Minibinder mutations against Serratia proteamaculans acyl carrier protein phosphodiesterase

Target phosphodiesterase: MNYLAHLHLASLAESSLLGNLLADFVRGNPAGEYNPAVVAGIMMHRRVDVLTDNLPQVRACRAYFSEEHRRVAPITLDVVWDHFLARHWQQLEPSLSLPGFTQQAQSQILPHLPLTPPRFQNLNGYIWPERWLERYAELPFIGNVLAGMASRRPRLAALAGSFADVERNYHQLETQFWQFYPQMMQQAKDKQL

Starting binder, 71 residues: MYTLEEKVDVYYRLKNAFFDGFETNNPDYEEIKSLKKEFLDVGFDKDDFVSLLRRTYRYFFGDISKFFPLV

In silico complex, binder last:
């Protein structure tokens, strides 16, 4: 899963939004480097990643990618899940708009940036002003995200071409999102993540 | 049977070894071979190993080809 899904599940679990967004920028054991609530959020993000990667519904989606793109499919799928979450946000969260949620998340995270790694601070300089989490609802923007990742890392060049597999299998991928993501939401609410 | 906590522990110890390898541009092959064995033992497969390496590479400036002997 990517940025939006981790923030969403964190909010449902009443976990640290900072910790759940920060986790990919923190090495090893976060204890002693951050307050206990942020540490718990980092650990929640880590459990969510392992849980999602083990889901039969998510693993089955690798078959929707061509042989050329299958090696990067897990990275593409992380972005695709955020797309479907953003696109179906009003159905999944009828009491809070996606812009309202992203503003809430921003307000909880930005005051704490000076205590975080430089690469995390840099990310926050782009995701909020450029409204990335809202724009994930737009399929062409997903294509741009994948192309940007591909351009920055030569050995991930297949990410740009993997967008064609997403387009070809769009409805099958959407069906798989609906098979697993509401259950993840319920587990978050029940504090089981 | 392995708990979620056991899988998360092995997964993130392996991810940290990849981080260190990218940061130093010098993977610890013996450490990573041992962690790969643990990773497979807790129920991940070889495709999961390569996926974790690629996900880690997403965030770093480094040479992923230095890890290819371990794949």
């Amino acid at each position: 899963m990517n940025y939006l899904a981790h923030l969403h599940l964190a909010s449902l679990a009443e976990s640290s939004l900072l910790g759940n967004l920060l986790a990919d920028f923190v090495r090893g054991n976060p204890a002693g480097e951050y307050n206990p609530a942020v540490v718990a959020g980092i650990m929640m993000h880590r459990r969510v990643d392992v849980l999602t990667d083990n889901l039969p519904q998510v693993r089955a989606c690798r078959a929707y990618f061509s042989e050329e793109h299958r090696r990067v499919a897990p990275i593409t799928l992380d972005v695709v899940w955020d797309h479907f979450l953003a696109r179906h946000w009003q159905q999944l969260e009828p009491s809070l708009s996606l812009p309202g949620f992203t503003q809430q998340a921003q307000s909880q995270i930005l005051p704490h940036l000076p205590l975080t790694p430089p690469r995390f601070q840099n990310l926050n300089g782009y995701i909020w002003p450029e409204r990335w989490l809202e724009r994930y609802a737009e399929l062409p923007f997903i294509g741009n995200v994948l192309a940007g990742m591909a351009s920055r890392r030569p050995r991930l060049a297949a990410l740009a071409g993997s967008f064609a597999d997403v387009e070809r299998n769009y409805h099958q991928l959407e069906t798989q999102f609906w098979q697993f993501y509401p259950q993840m939401m319920q587990q978050a609410k029940d504090k089981q993540l | 049977m392995y708990t979620l906590e056991e899988k998360v522990d092995v997964y993130y110890r392996l991810k940290n070894a990849f981080f260190d390898g990218f940061e130093t541009n010098n993977p610890d092959y013996e450490e990573i071979k041992s962690l790969k064995k643990e990773f497979l033992d807790v129920g991940f497969d070889k495709d999961d190993f390569v996926s974790l390496l690629r996900r880690t590479y997403r965030y770093f400036f480094g040479d992923i080809s230095k890890f290819f002997p371990l794949v």

The site was rich in arginine. The binder's first helix lay across target Arg46, Arg47 and Val50 and reached Asp24 and Arg27. Its third helix faced target Asp53, Asp78 and Pro74 and the loop from Arg153 to Leu156. All structures and outcomes here came from prediction, with nothing measured at the bench. Each trial mutated the best binder so far, called the incumbent.

1. Our calculations indicated that Phe68→Trp disfavored complex formation. Either ring, in the fourth helix, rested against target Arg155, so the extra bulk found no new partner. Elsewhere, binder Glu23 lost its salt bridge to target Arg27, but the local contacts did not explain the drop. The starting design stayed.

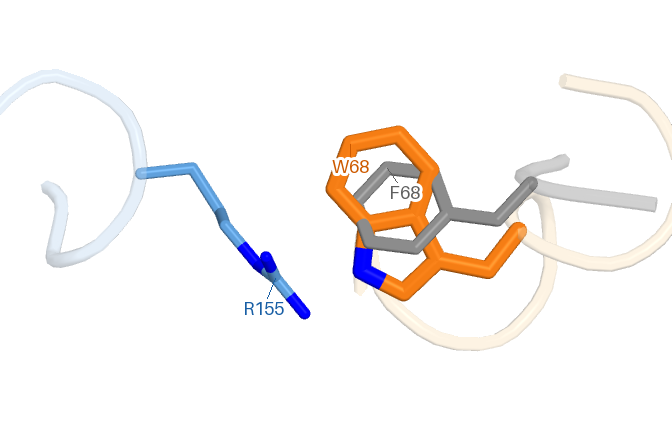
Phe68→Trp beside target Arg155, with the old side chain gray, the new one orange and the target's residues blue. Each close-up shows one of several predicted models, with close polar atoms joined by dashes; the description keeps to bonds found in a majority of the models.

2. Following Arg55→His, the target was predicted to be bound worse than by the incumbent. From the third helix, the arginine had formed salt bridges with target Asp53 and Asp78 and a hydrogen bond to the Pro74 backbone. Histidine only grazed the target, probably because it was too short and too weakly charged to hold both carboxylates. It was discarded.

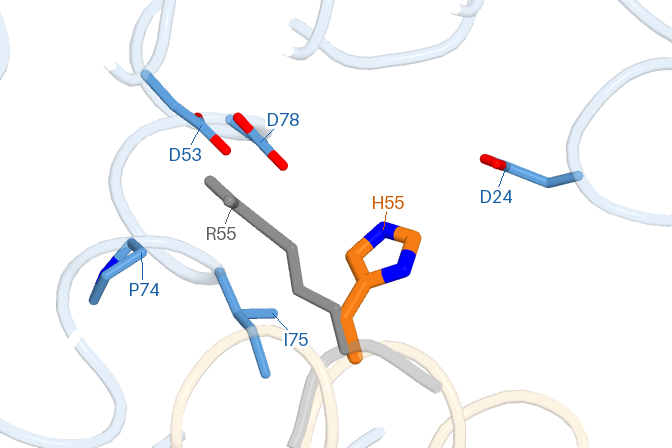
Arg55→His with target Asp53, Pro74 and Asp78.

3. Carrying Arg55→Lys and Tyr59→Leu, the binder was modelled to bind far better than the incumbent. Lysine kept both salt bridges and lay against target Pro74 and Ile75. Leucine, one turn along, gave up tyrosine's hydrogen bond to target Asp24 and its contact with Phe25, but still touched Asp24, while its backbone bonded to target Arg119. Nearby, binder Arg58 settled against target Met149 and Leu156. This trial could not divide the credit, and both mutations were carried forward.

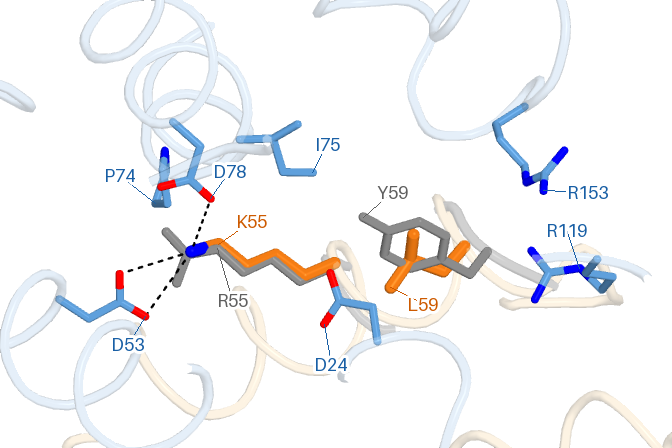
Arg55→Lys and Tyr59→Leu with target Asp24, Asp53, Ile75, Asp78 and Arg119.

4. Val8→Ile with Thr56→Ile seemed to leave predicted affinity far lower. In the first helix, Ile8 kept valine's contacts with target Arg47 and Val50 but not Arg46, and binder Leu4 came away from Arg47 and Val50. Position 56 had no lasting target contact either way. Crowding by Ile8 was plausible, though an effect of Ile56 on the binder's fold was also possible. Neither was kept.

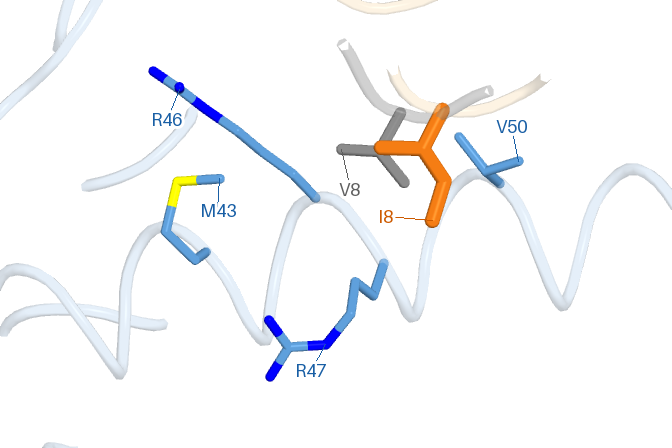
Val8→Ile with target Met43, Arg46, Arg47 and Val50.

5. What Ser51→Leu, Tyr57→Phe and Ser65→Trp produced was much weaker computed binding. Leu51 touched target Pro74 as serine had. Phe57 stayed against the target loop but, lacking the hydroxyl, lost the hydrogen bond to the Arg155 backbone. Position 65, formerly brushing target Arg155, now met Phe25 and Arg119, and the binder sat differently on the site. Either the lost bond or the bulky tryptophan could have contributed. The incumbent stood.

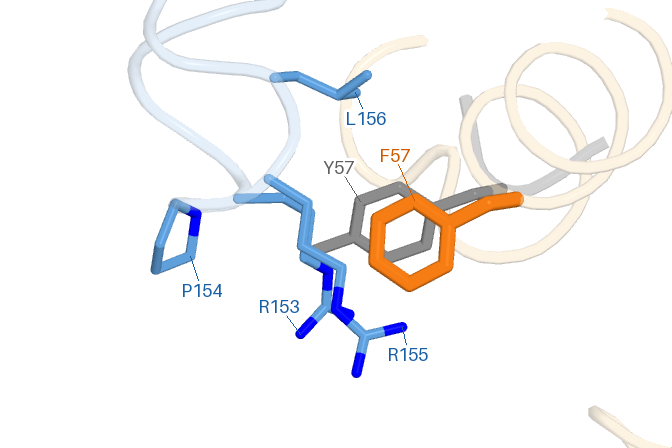
Tyr57→Phe against the target loop from Arg153 to Leu156.

6. In silico, Glu23→Trp, Tyr57→Thr and Arg58→Tyr lowered expected affinity sharply. Trp23 traded a salt bridge with target Arg27 for contact with Arg119. Thr57 hardly reached the loop that tyrosine had covered, and Tyr58 met target Ile75 instead of Met149 and Leu156. Both positions lost their backbone hydrogen bonds to target Arg153. A looser grip on that loop was a likely cost, and all three were dropped.

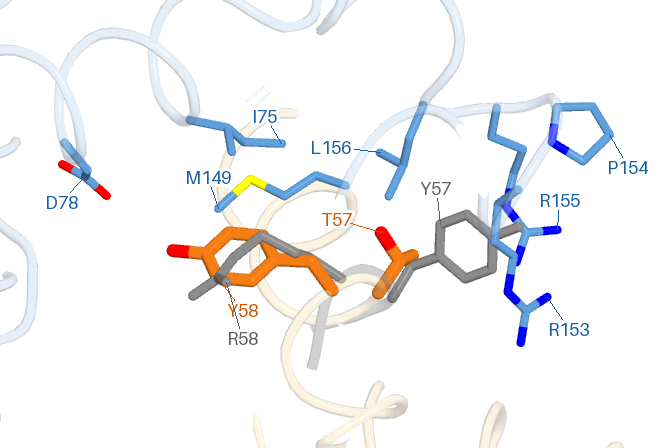
Arg58→Tyr and Tyr57→Thr with target Ile75, Met149, Arg153, Arg155 and Leu156.

7. The calculations indicated that Phe61→Gly favored complex formation. This loop phenylalanine had leaned on target Arg153, which glycine scarcely touched. However, the backbone of binder Leu59 gained a hydrogen bond to Arg153, and binder Arg58 reached target Ile75. Removing the ring, or allowing a turn that glycine adopts easily, may have seated the neighboring helix better. Gly61 joined the incumbent.

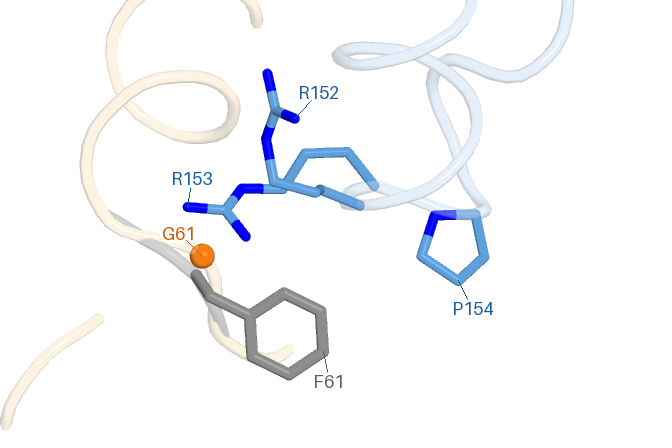
Phe61→Gly with target Arg152, Arg153 and Pro154.

8. Following Phe19→Arg and Arg54→Tyr, the target was predicted to be bound about as well as by the incumbent. Arg19 lay against target Arg27 as phenylalanine had, bringing two positive charges together. Tyr54 removed a similar pairing with target Arg71 and added contact with Val72, but lost a hydrogen bond to the Arg71 backbone. Gains and losses may have cancelled, and the pair was not adopted.

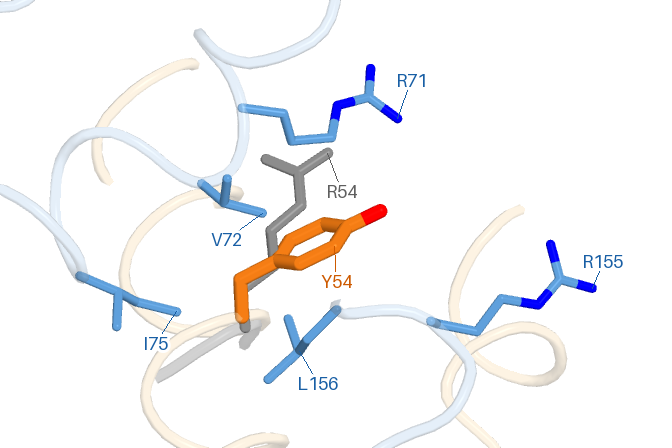
Arg54→Tyr with target Arg71, Val72 and Leu156.

9. Carrying Val8→Ile and Gly61→Tyr, the binder was modelled to bind far worse than the incumbent. As in trial 4, Ile8 lost target Arg46, and binder Leu4 lost target Arg47 and Val50. Tyr61 put a ring back against target Arg153, where removing one had helped. Both mutations were therefore suspect, and neither was kept.

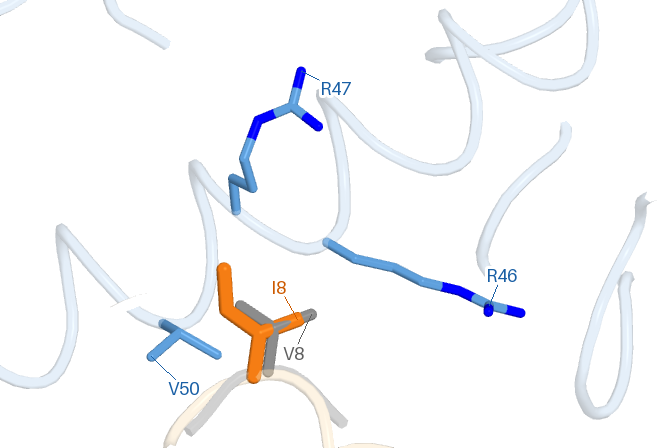
Val8→Ile with target Arg46, Arg47 and Val50.

10. Asn16→Asp, Phe19→Arg and Ser51→Asp seemed to leave predicted affinity slightly higher. Asp16 kept the hydrogen bond to the target Gly28 backbone and added contact with Arg27. Arg19 left target Arg27 to bond with the Phe25 backbone, though close to the positive Arg119. Asp51 stayed on target Pro74 and took over a salt bridge to Arg62 from binder Asp48. Such trades might explain why the gain was small. All three were carried forward.

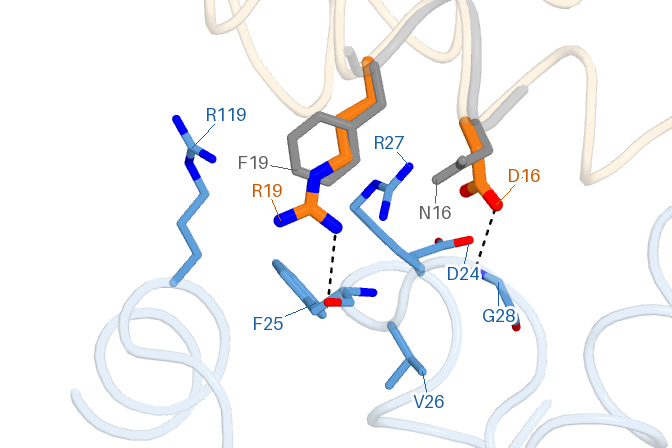
Phe19→Arg and Asn16→Asp with target Phe25, Arg27, Gly28 and Arg119.

11. What Arg54→Tyr and Ser65→Glu produced was essentially unaltered computed binding. Tyr54 stayed against target Arg71 and Leu156, again shedding both the like-charge pairing and the hydrogen bond. Glu65 turned a glancing contact with target Arg155 into a salt bridge, and binder Asp47 and Asp51 paired with target Arg71. Possibly offsetting this, binder Phe68 left Arg155, and binder Tyr12 lost its bond to target Asp49. The incumbent remained.

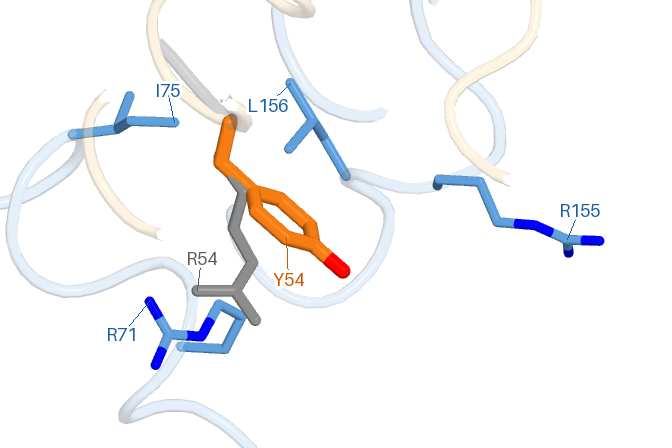
Arg54→Tyr with target Arg71, Ile75, Arg155 and Leu156.

12. In silico, Lys15→Phe, Asp45→Thr and Arg58→Glu lowered expected affinity greatly. Binder Lys15 and Asp45 had formed salt bridges with target Asp24 and Arg59, respectively, and neither replacement held a partner. Glu58 paired with target Arg71 and Arg155 but abandoned Ile75, Met149 and Leu156, and the binder shifted. The new ion pairs apparently could not make up for the old contacts, and the set was rejected.

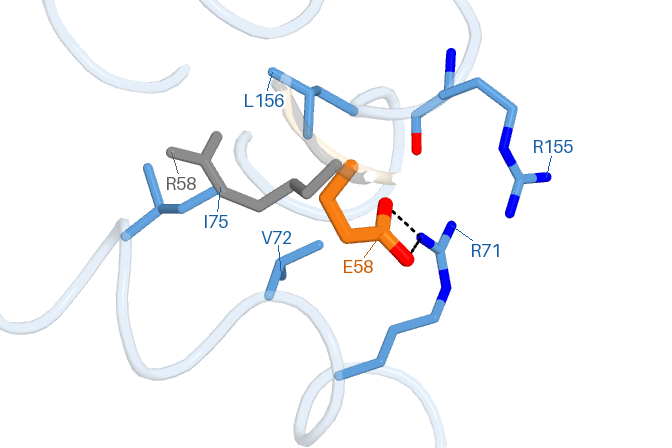
Arg58→Glu with target Arg71, Ile75, Arg155 and Leu156, the old binder laid onto the new pose.

13. Our calculations indicated that Lys55→Arg was roughly neutral toward complex formation. Arginine bridged target Asp53 and Asp78 just as lysine did, exchanging contact with Ile75 for a bond to the Pro74 backbone. Either long cation seemed to serve. That pointed to Tyr59→Leu as the main gain in trial 3, although the background had since changed. Lys55 stayed.

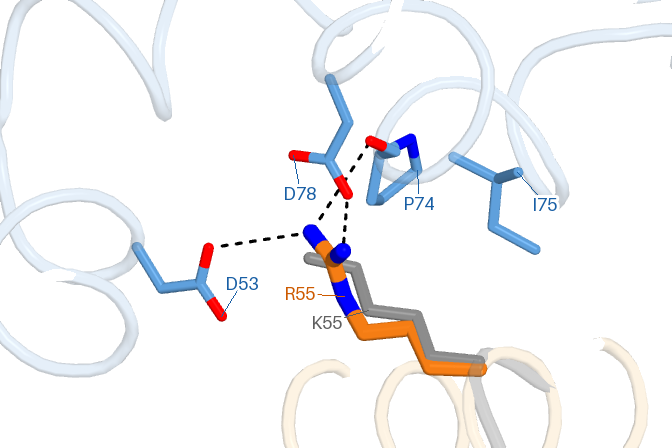
Lys55→Arg with target Asp53, Pro74, Ile75 and Asp78.

14. Following Leu59→Arg, the target was predicted to be bound about as well as by the incumbent. Where leucine had simply touched target Asp24, arginine formed a salt bridge with it, bonded to Tyr3 and lay on Phe25, keeping the backbone bond to Arg153. The cost of desolvating and ordering a charged side chain may have absorbed those gains. Leu59 stayed.

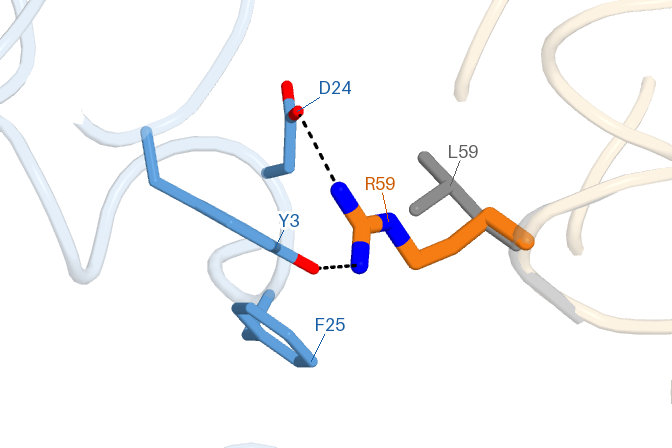
Leu59→Arg with target Tyr3, Asp24 and Phe25.

The best design overall came from trial 10 and carried Asn16→Asp, Phe19→Arg, Ser51→Asp, Arg55→Lys, Tyr59→Leu and Phe61→Gly. It had a confidently modelled interface and was predicted to bind far better than the start.

Final binder: MYTLEEKVDVYYRLKDAFRDGFETNNPDYEEIKSLKKEFLDVGFDKDDFVDLLRKTYRLFGGDISKFFPLV

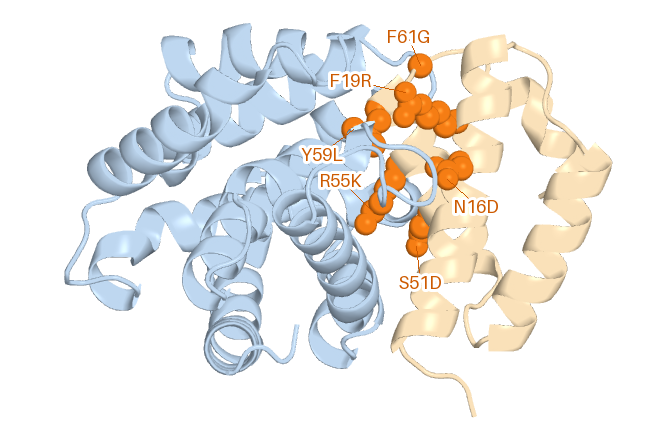
The final complex, with the target pale blue, the binder pale orange and the side chains that differ from the start as orange spheres.

For this target, the predictions favored lysine or arginine over histidine at binder position 55, spanning target Asp53 and Asp78. They favored glycine over an aromatic ring at 61, leucine or arginine at 59 (probably over tyrosine), and phenylalanine over tryptophan at 68.

Evidence from combined mutations was less direct. It supported keeping binder Tyr57 and Arg58 against the target's Arg153 loop, a compact Val8 beside Leu4 on target Val50, and binder Lys15 and Asp45 opposite their charged partners. Aspartates at 16 and 51 together with arginine at 19 added a little, while position 54 appeared to accept arginine or tyrosine. Extra salt bridges alone did not reliably improve predicted binding, and the changes most worth avoiding were those that loosened the existing packing on target Val50 or the Arg153 loop.